# Design review: a minibinder against a phage envelope protein

The target was a phage envelope protein from Pseudomonadota.

Target sequence: MDISIINDCKSLSLMGKISFPETIIKLTNSGVERYIIDLVGLNALYYGINGETYLSTIEYATQTVSTDFNTPIIKNTIADIQQHKINYITFLNCIIKAGCCHYEVFLKGKKVIYFGRDGSHHIEPFIS

Starting binder sequence: SIAELERRQDELLVAMYALGKRVRAARDNGDRAGEARYSAQYFPLVDELMAVNAELYKRGVKLVYNR

Predicted complex (target, then binder):
């Protein structure tokens, strides 16, 4: 797993300078199989194909995650970022307010799963 | 102008990344008051960024990042 590439993808995402398709390619080529974005702890946890782990931080504001998981708003927020209407920073703000406490990206499984505080979830396949 | 909006977008993202570092550092040092203070400074920047993004989109500019 290439830690330098992981950290670059994270900082570029927060600065609106890299796309999700580009991130998928770079992280996959670096040996990452999945990663978790924890919006409560403000951490990112990466898992490598050989059982490696890397825990990084998210340089983002602390805010309370809504107790209610609003699937329609989460889906609309995903559509907004897919349509190039918002950047990653705005995407995070919107899903936190909609009750997403963490999400996991499965690079081999080609999906993202968004989780609420009570175990509610939304599964979003990659665009093909 | 589109150029002015794009410049402001970049300024906001850079400023927010720097503030995010301060929030993280305060949290890691157990400084709850600092964490809350820096976080409070972040959200007006988010609001302005959302307004800038909406105006750029209205003018036909598509943002680089997509999911």
């Amino acid at each position: 797993m290439d830690i330098s590439i992981i950290n670059d993808c994270k900082s570029l995402s927060l600065m609106g300078k890299i796309s999700f398709p580009e991130t998928i390619i770079k992280l996959t080529n670096s040996g990452v199989e999945r990663y978790i974005i924890d919006l409560v702890g403000l951490n990112a946890l990466y898992y490598g194909i050989n059982g490696e782990t890397y825990l990084s931080t998210i340089e983002y504001a602390t805010q309370t995650v809504s107790t209610d998981f609003n699937t329609p708003i989460i889906k609309n927020t995903i559509a907004d970022i897919q349509q190039h209407k918002i950047n990653y920073i705005t995407f995070l703000n919107c899903i936190i307010k909609a009750g997403c406490c963490h999400y996991e990206v499965f690079l081999k499984g080609k999906k993202v799963i968004y989780f609420g505080r009570d175990g509610s979830h939304h599964i979003e396949p990659f665009i093909s | 102008s589109i150029a002015e909006l794009e410049r402001r977008q970049d300024e906001l993202l850079v400023a927010m990344y720097a503030l995010g570092k301060r929030v993280r550092a305060a949290r890691d040092n157990g400084d709850r008051a600092g964490e809350a203070r820096y976080s409070a400074q972040y959200f007006p920047l988010v609001d302005e960024l959302m307004a800038v993004n909406a105006e750029l989109y209205k003018r036909g500019v598509k943002l680089v990042y997509n999911r």

All structures and shifts in binding described here were predicted by computation, and none was measured.

## Round 1: E35W

E35W, in the binder's second helix, reduced predicted binding, so the starting design remained the parent. E35 had rested against target T62 and hydrogen-bonded to it. Tryptophan kept the touch but lost the bond, and binder S39 also lost its bond to the T62 backbone. A large ring was apparently a poor substitute for these polar contacts.

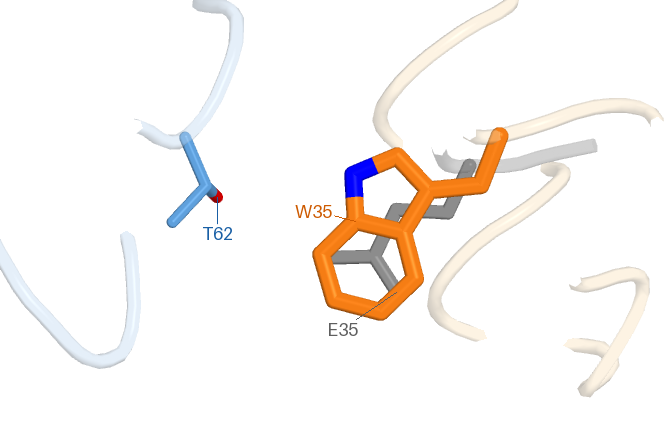
E35W beside target T62, with the old side chain in gray, the new one in orange and the target in blue. Here and below, any dashes link polar atoms that lie close in one sampled model; the description keeps to bonds found in a majority of the models.

## Round 2: F43L

F43L, further along the second helix, was favored by the calculation and became the new parent. Leucine met target A61 and Q63, just as phenylalanine had. Nearby, binder V46 gained contact with target I89, while binder N66 lost a hydrogen bond to target H84. The smaller side chain may have let the helix settle more closely, though the contacts did not clearly explain the gain.

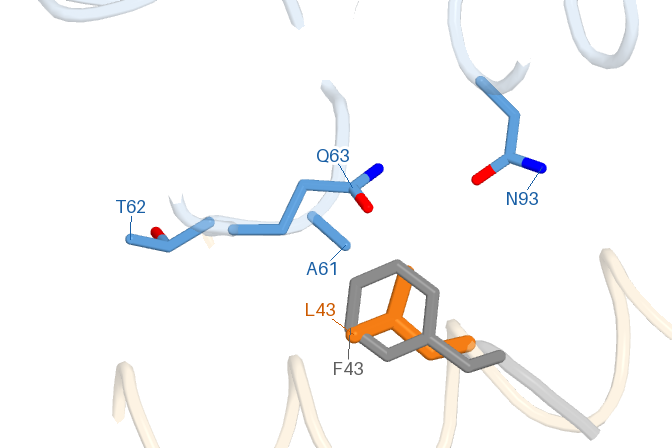
F43L with target A61, T62, Q63 and N93.

## Round 3: R24N, S39E and V46Y

Together, R24N, S39E and V46Y greatly reduced predicted binding and were dropped. The variant could not be placed reliably on the target. In the parent, R24 reached from the first helix to hydrogen-bond with target N43 and the backbone of G41 and L42, lying along T57 and E59. Asparagine was probably too short to do this. However, binder S39 (against target A61) and V46 (against target I89 and N93) also grew larger, so the cause was not isolated.

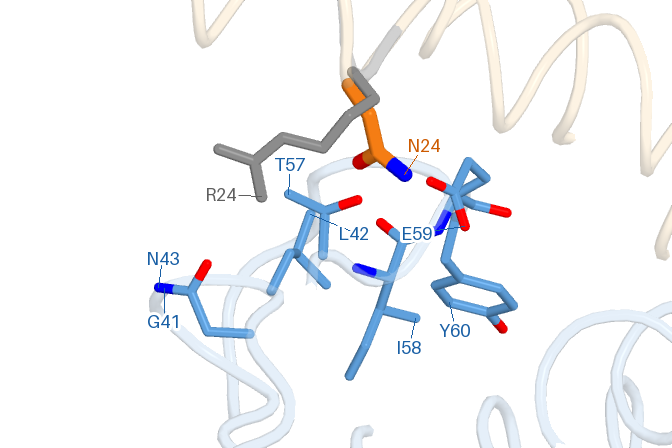
R24N laid onto the parent's pose, near target G41, L42, N43, T57 and E59.

## Round 4: G20M, R24L and Y42L

The calculation strongly disfavored G20M, R24L and Y42L as a set, and gave no dependable complex. Binder G20, in the first helix, had only grazed target E59 and Y60, and there may have been no room for methionine. Leucine could supply neither the side-chain hydrogen bonds of R24 nor the ring that Y42 laid against target Y60 and A61. Any of these changes could have contributed.

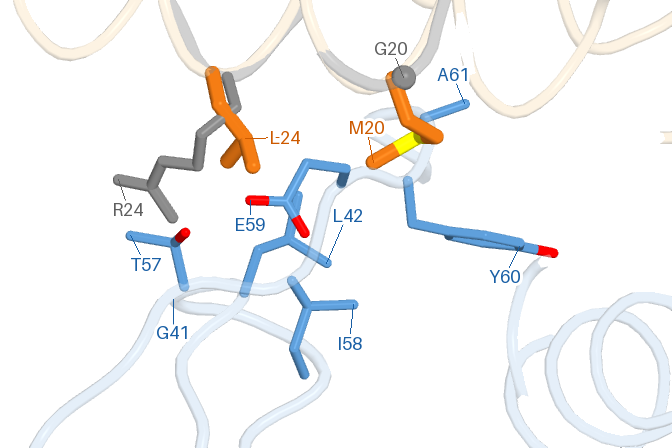
R24L and G20M laid onto the parent's pose, with target G41, L42 and T57 through A61.

## Round 5: R24F, L49T and Y57R

A variant carrying R24F, L49T and Y57R was predicted to bind far worse, and its position on the target was uncertain. Besides removing the polar tip of R24, it altered the second helix, where L49 had touched target I89 and Y57 had touched target K85. Threonine offered less hydrophobic surface, and arginine put a positive charge where it could face a lysine, but these possible costs could not be separated.

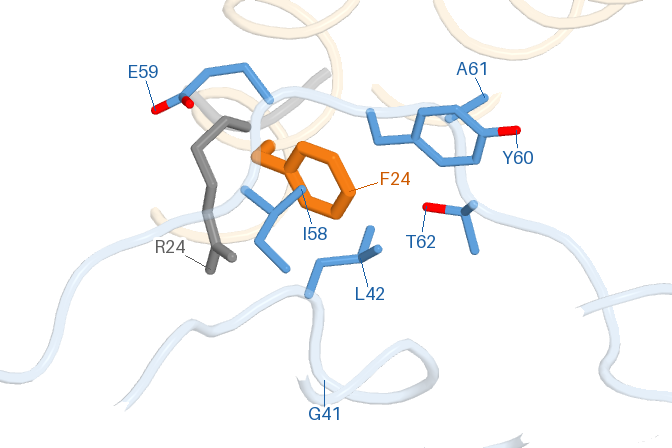
R24F laid onto the parent's pose, with target G41, L42 and I58 through T62.

## Round 6: Y17L, V23I and Y57H

Predicted binding was essentially unchanged by Y17L, V23I and Y57H, and the parent was kept. In the first helix, Y17 had covered target S11, L14 and M15, whereas leucine reached only M15. Binder I23 still met target A61, and H57 still met target K85. Other contacts came and went, including a new hydrogen bond from binder N53 to target N87, so gains may have balanced losses.

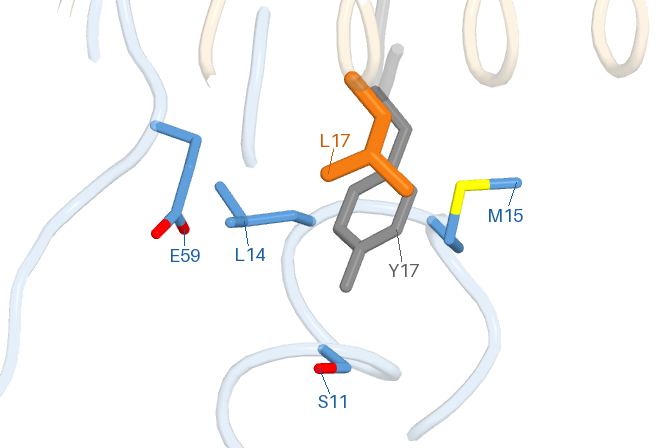
Y17L with target S11, L14, M15 and E59.

## Round 7: E35N, L49Y and Y65Q

Combining E35N, L49Y and Y65Q sharply reduced predicted binding, and no trustworthy bound structure emerged. The changes shortened the partner of target T62, enlarged the residue facing target I89, and removed the ring in the binder's C-terminal loop that had lain across target K17, I18 and S19. With separate patches disturbed at once, no single change could be blamed.

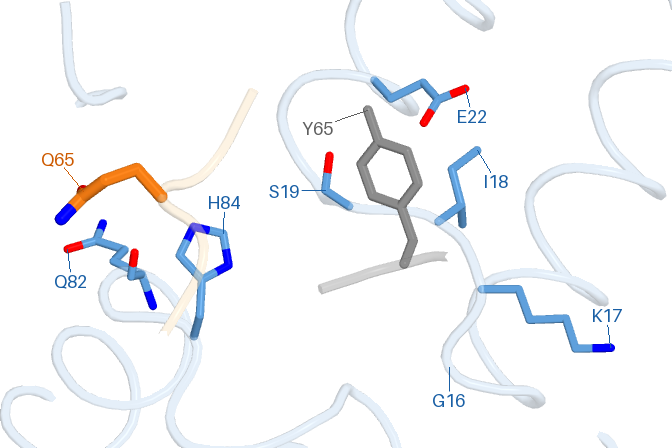
Y65Q laid onto the parent's pose, near target K17, I18, S19 and H84.

## Round 8: Y65R

Y65R was disfavored by the calculation and set aside. Where tyrosine had covered target K17, I18 and S19, arginine found no lasting partner. This stretch of the target seemed to suit a flat aromatic side chain better than a flexible, positive one, perhaps partly because K17 was itself positive.

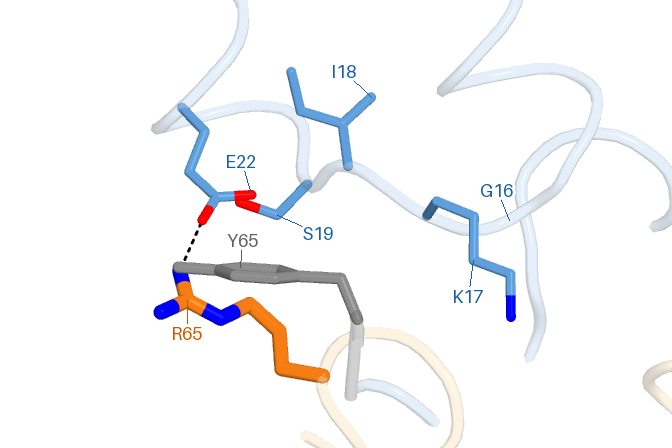
Y65R with target G16 through S19 and E22.

## Round 9: R24L

On its own, R24L was predicted to bind far worse. The binder adopted a different pose, with L24 against target P72, K75 and N76, and the arginine's hydrogen bonds to target G41, L42 and N43 were gone. This suggested that R24 helped determine where the binder sat. It also showed that this change alone could have accounted for a large loss in round 4.

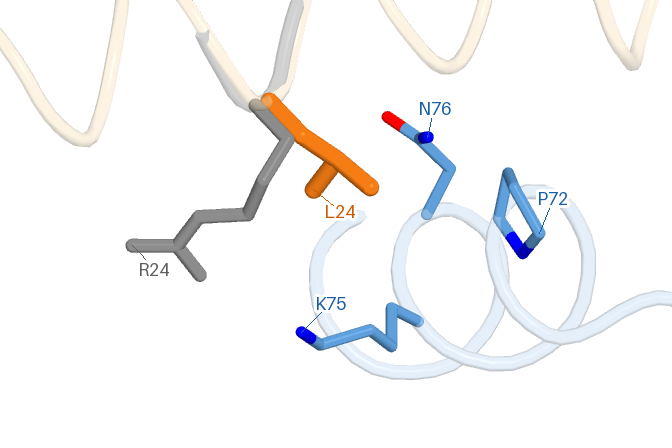
R24L with the old binder laid onto the new pose, beside target P72, K75 and N76.

## Round 10: L13F, E35D and L63D

Predicted binding fell steeply with L13F, E35D and L63D, which left no convincing placement. In the parent, loop residue L63 had nestled against target H84, K85, I86 and N87 while its backbone bonded to H84. Aspartate would plausibly be costly to shield from water there. A bulkier residue 13 against target M15, or a shorter acid reaching for target T62, may also have mattered.

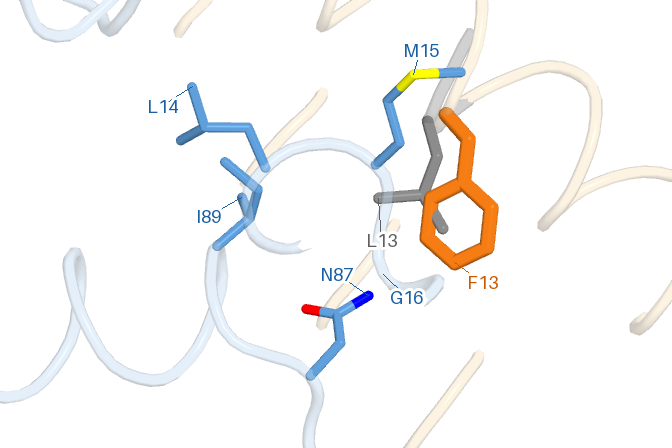
L13F laid onto the parent's pose, with target L14, M15, G16, N87 and I89.

## Round 11: R24F

R24F alone was strongly disfavored by the calculation, which could not settle on a bound arrangement. Phenylalanine retained bulk but had no side-chain donors for target G41, L42 or N43. Taken with R24L, this implied that hydrophobic surface could not replace the arginine's hydrogen bonds.

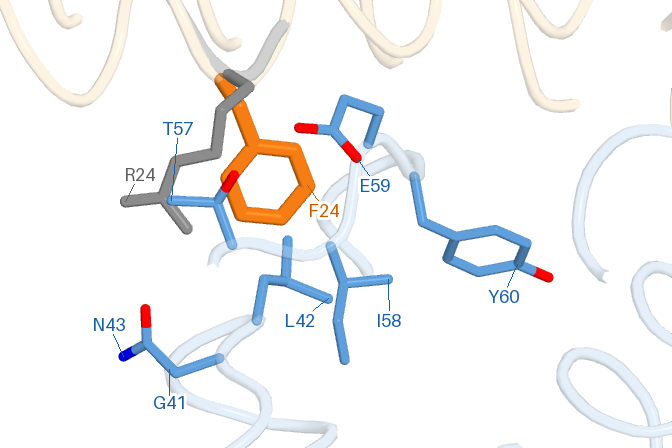
R24F laid onto the parent's pose, with target G41 through N43 and T57 through Y60.

## Round 12: E35I

E35I greatly reduced predicted binding. Isoleucine made no persistent contact with the target, and binder S39 lost both its contact with target A61 and its bond to the T62 backbone. Tryptophan had at least stayed against T62, with a milder penalty. Glutamate therefore probably helped hold this part of the second helix against the target loop.

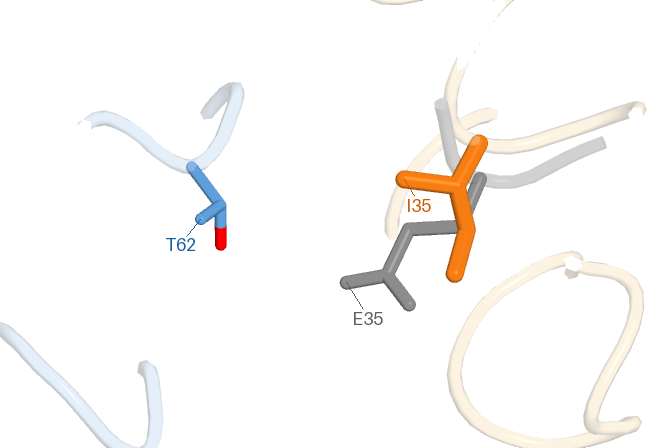
E35I with target T62.

## Round 13: V23I, S39N and Y42F

V23I, S39N and Y42F left predicted binding about level, and the set was not adopted. Binder I23 still touched target A61, and F42 still met target Y60 and A61. N39 preserved the bond to the backbone of target T62 and also leaned against that residue. Binder R27 and V46 lost contact with target L42 and I89, respectively. The changed positions kept their roles, which fitted the neutral result.

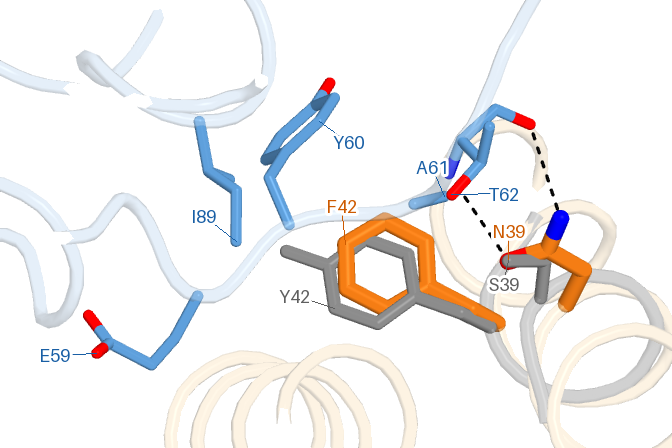
Y42F and S39N with target E59 through T62 and I89.

## Round 14: Y42F

By itself, Y42F improved predicted binding and was carried forward. The ring stayed against target Y60 and A61 and now also reached I89, although binder V46 and L49 lost their contacts with that residue. Removing the hydroxyl may have suited this largely hydrophobic patch. The comparison with round 13 suggested that V23I, S39N or both had cancelled the benefit there.

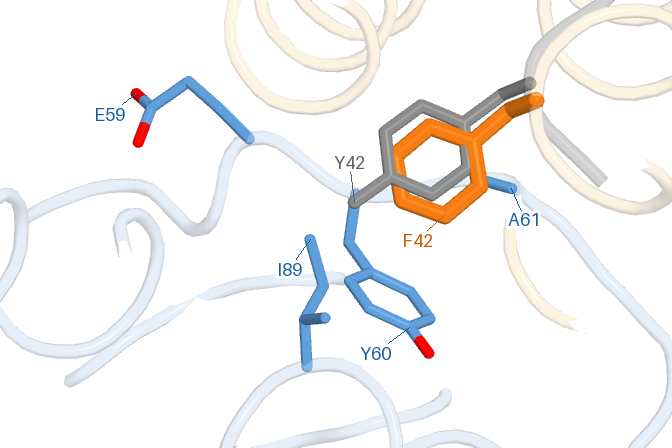
Y42F with target E59, Y60, A61 and I89.

## Round 15: K21R, V23W and F42L

With K21R, V23W and F42L, the design was predicted to bind much worse than its new parent, and its bound geometry was unresolved. Tryptophan may have crowded target A61, where valine had fitted, and leucine gave up the ring against target Y60. Arginine preserved the positive charge facing target E59. Leucine at position 42 had also featured in the loss in round 4, but was not tested alone.

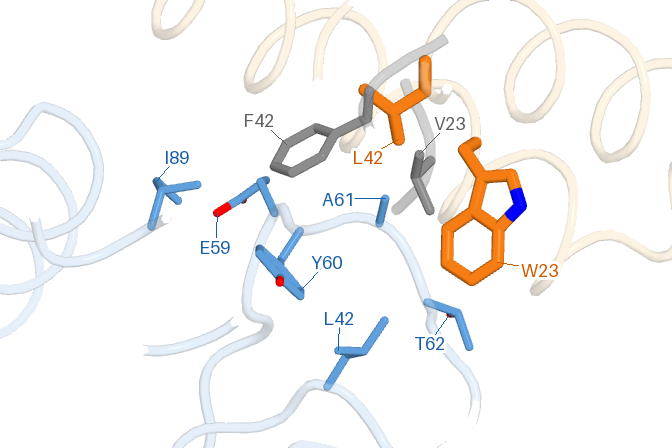
F42L and V23W with target L42, E59 through T62 and I89.

## Round 16: G34A

G34A made no appreciable difference to predicted binding and was not retained. Neither glycine nor alanine at this second-helix position engaged the target steadily. Alanine generally favors a helix more than glycine does, but no benefit showed here.

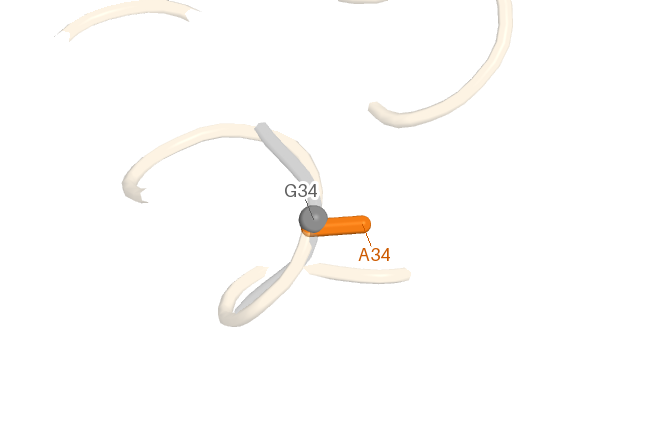
G34A, with no target residue close enough to be drawn.

## Round 17: M16I, V23T and R27K

The calculation favored M16I, V23T and R27K, all in the first helix, and this variant became the parent. I16 kept the contact with target I89. T23 only skimmed target Y60, A61 and T62, while K27 merely brushed target G41, giving up the arginine's hydrogen bonds to T62 and the backbone of V40 and G41.

Relative to the preceding parent, binder R24 gained a bond to target N43 and contact with E59, but lost its bond to G41. Binder V46 took over from F42 against target I89. These shifts did not readily explain the improvement, and the credit belonged to the changes as a group.

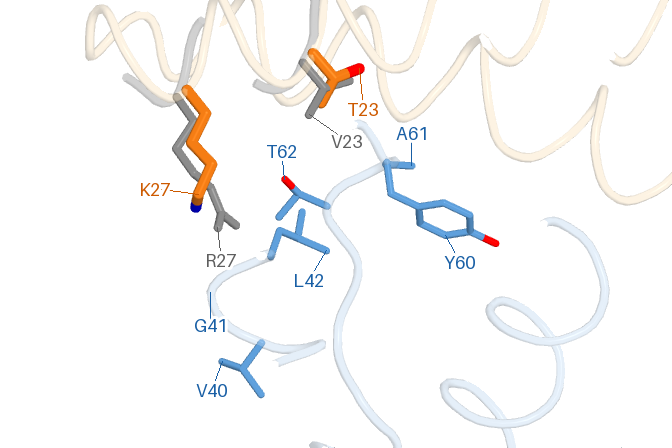
R27K and V23T with target V40 through L42 and Y60 through T62.

## Round 18: R24H

Predicted binding was reduced by R24H, so arginine stayed. Histidine kept contact with target T57 but lost E59 and the hydrogen bonds to L42 and N43. It was probably too short to reach those partners. The penalty was milder than with leucine or phenylalanine, although those had been tried in a different parent.

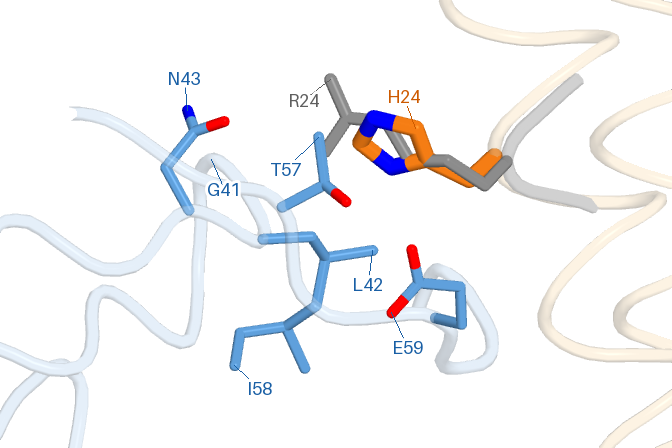
R24H with target G41 through N43 and T57 through E59.

## Round 19: R24D

R24D was predicted to bind far worse and yielded no reliable complex. Aspartate lacked both the reach and the donors that arginine had offered target L42 and N43. Its negative charge may also have been repelled by target E59.

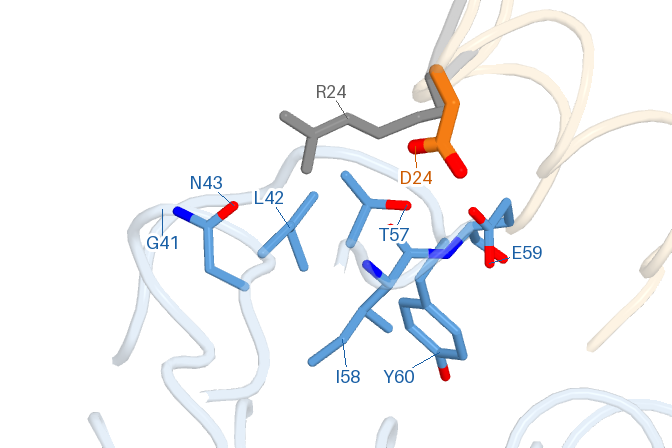
R24D laid onto the parent's pose, with target G41 through N43 and T57 through Y60.

## Final design: M16I, V23T, R27K, Y42F and F43L

The best design came from round 17 and included the changes kept in rounds 2 and 14. It was predicted to bind far better than the starting design, and its interface was modelled with confidence.

Final binder sequence: SIAELERRQDELLVAIYALGKRTRAAKDNGDRAGEARYSAQFLPLVDELMAVNAELYKRGVKLVYNR

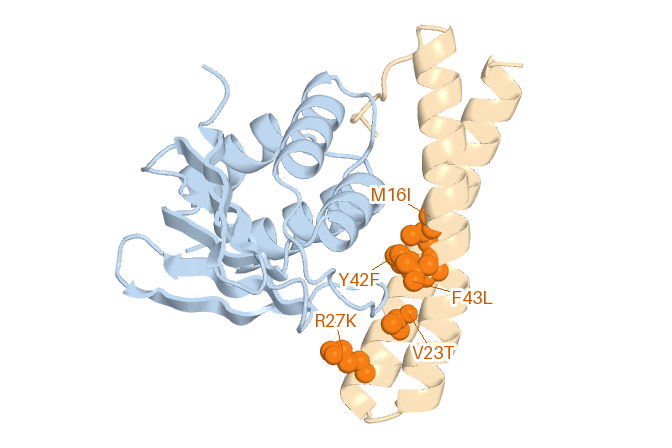
The whole final complex, with the target in pale blue, the binder in pale orange and the side chains that differ from the start as orange spheres.

## What the predictions favored

The clearest preference was for arginine at binder position 24, a long, positive hydrogen-bond donor reaching target L42 and N43 past T57 and E59. Leucine, phenylalanine, histidine and aspartate were each disfavored alone. The predictions also favored glutamate at 35 over tryptophan or isoleucine, bonding to target T62 alongside binder S39.

Around target Y60, A61 and Q63, the calculation preferred nonpolar side chains of suitable size: phenylalanine over tyrosine at 42, and leucine over phenylalanine at 43. I16, T23 and K27 were favored as a set. In the final model, binder I16, V46 and L49 covered target I89, and binder D47 formed a salt bridge with target K97, though their individual contributions were untested. In the binder's loop, tyrosine at 65 was preferred to arginine against target K17 through S19, while L63 lay along target H84 through N87.

The predictions argued most firmly against replacing R24, making position 35 hydrophobic, or trading the ring at 65 for a positive charge. Large residues at 20, 23, 46 or 49, leucine at 42 and an acid at 63 also warranted caution, but appeared only in disfavored combinations.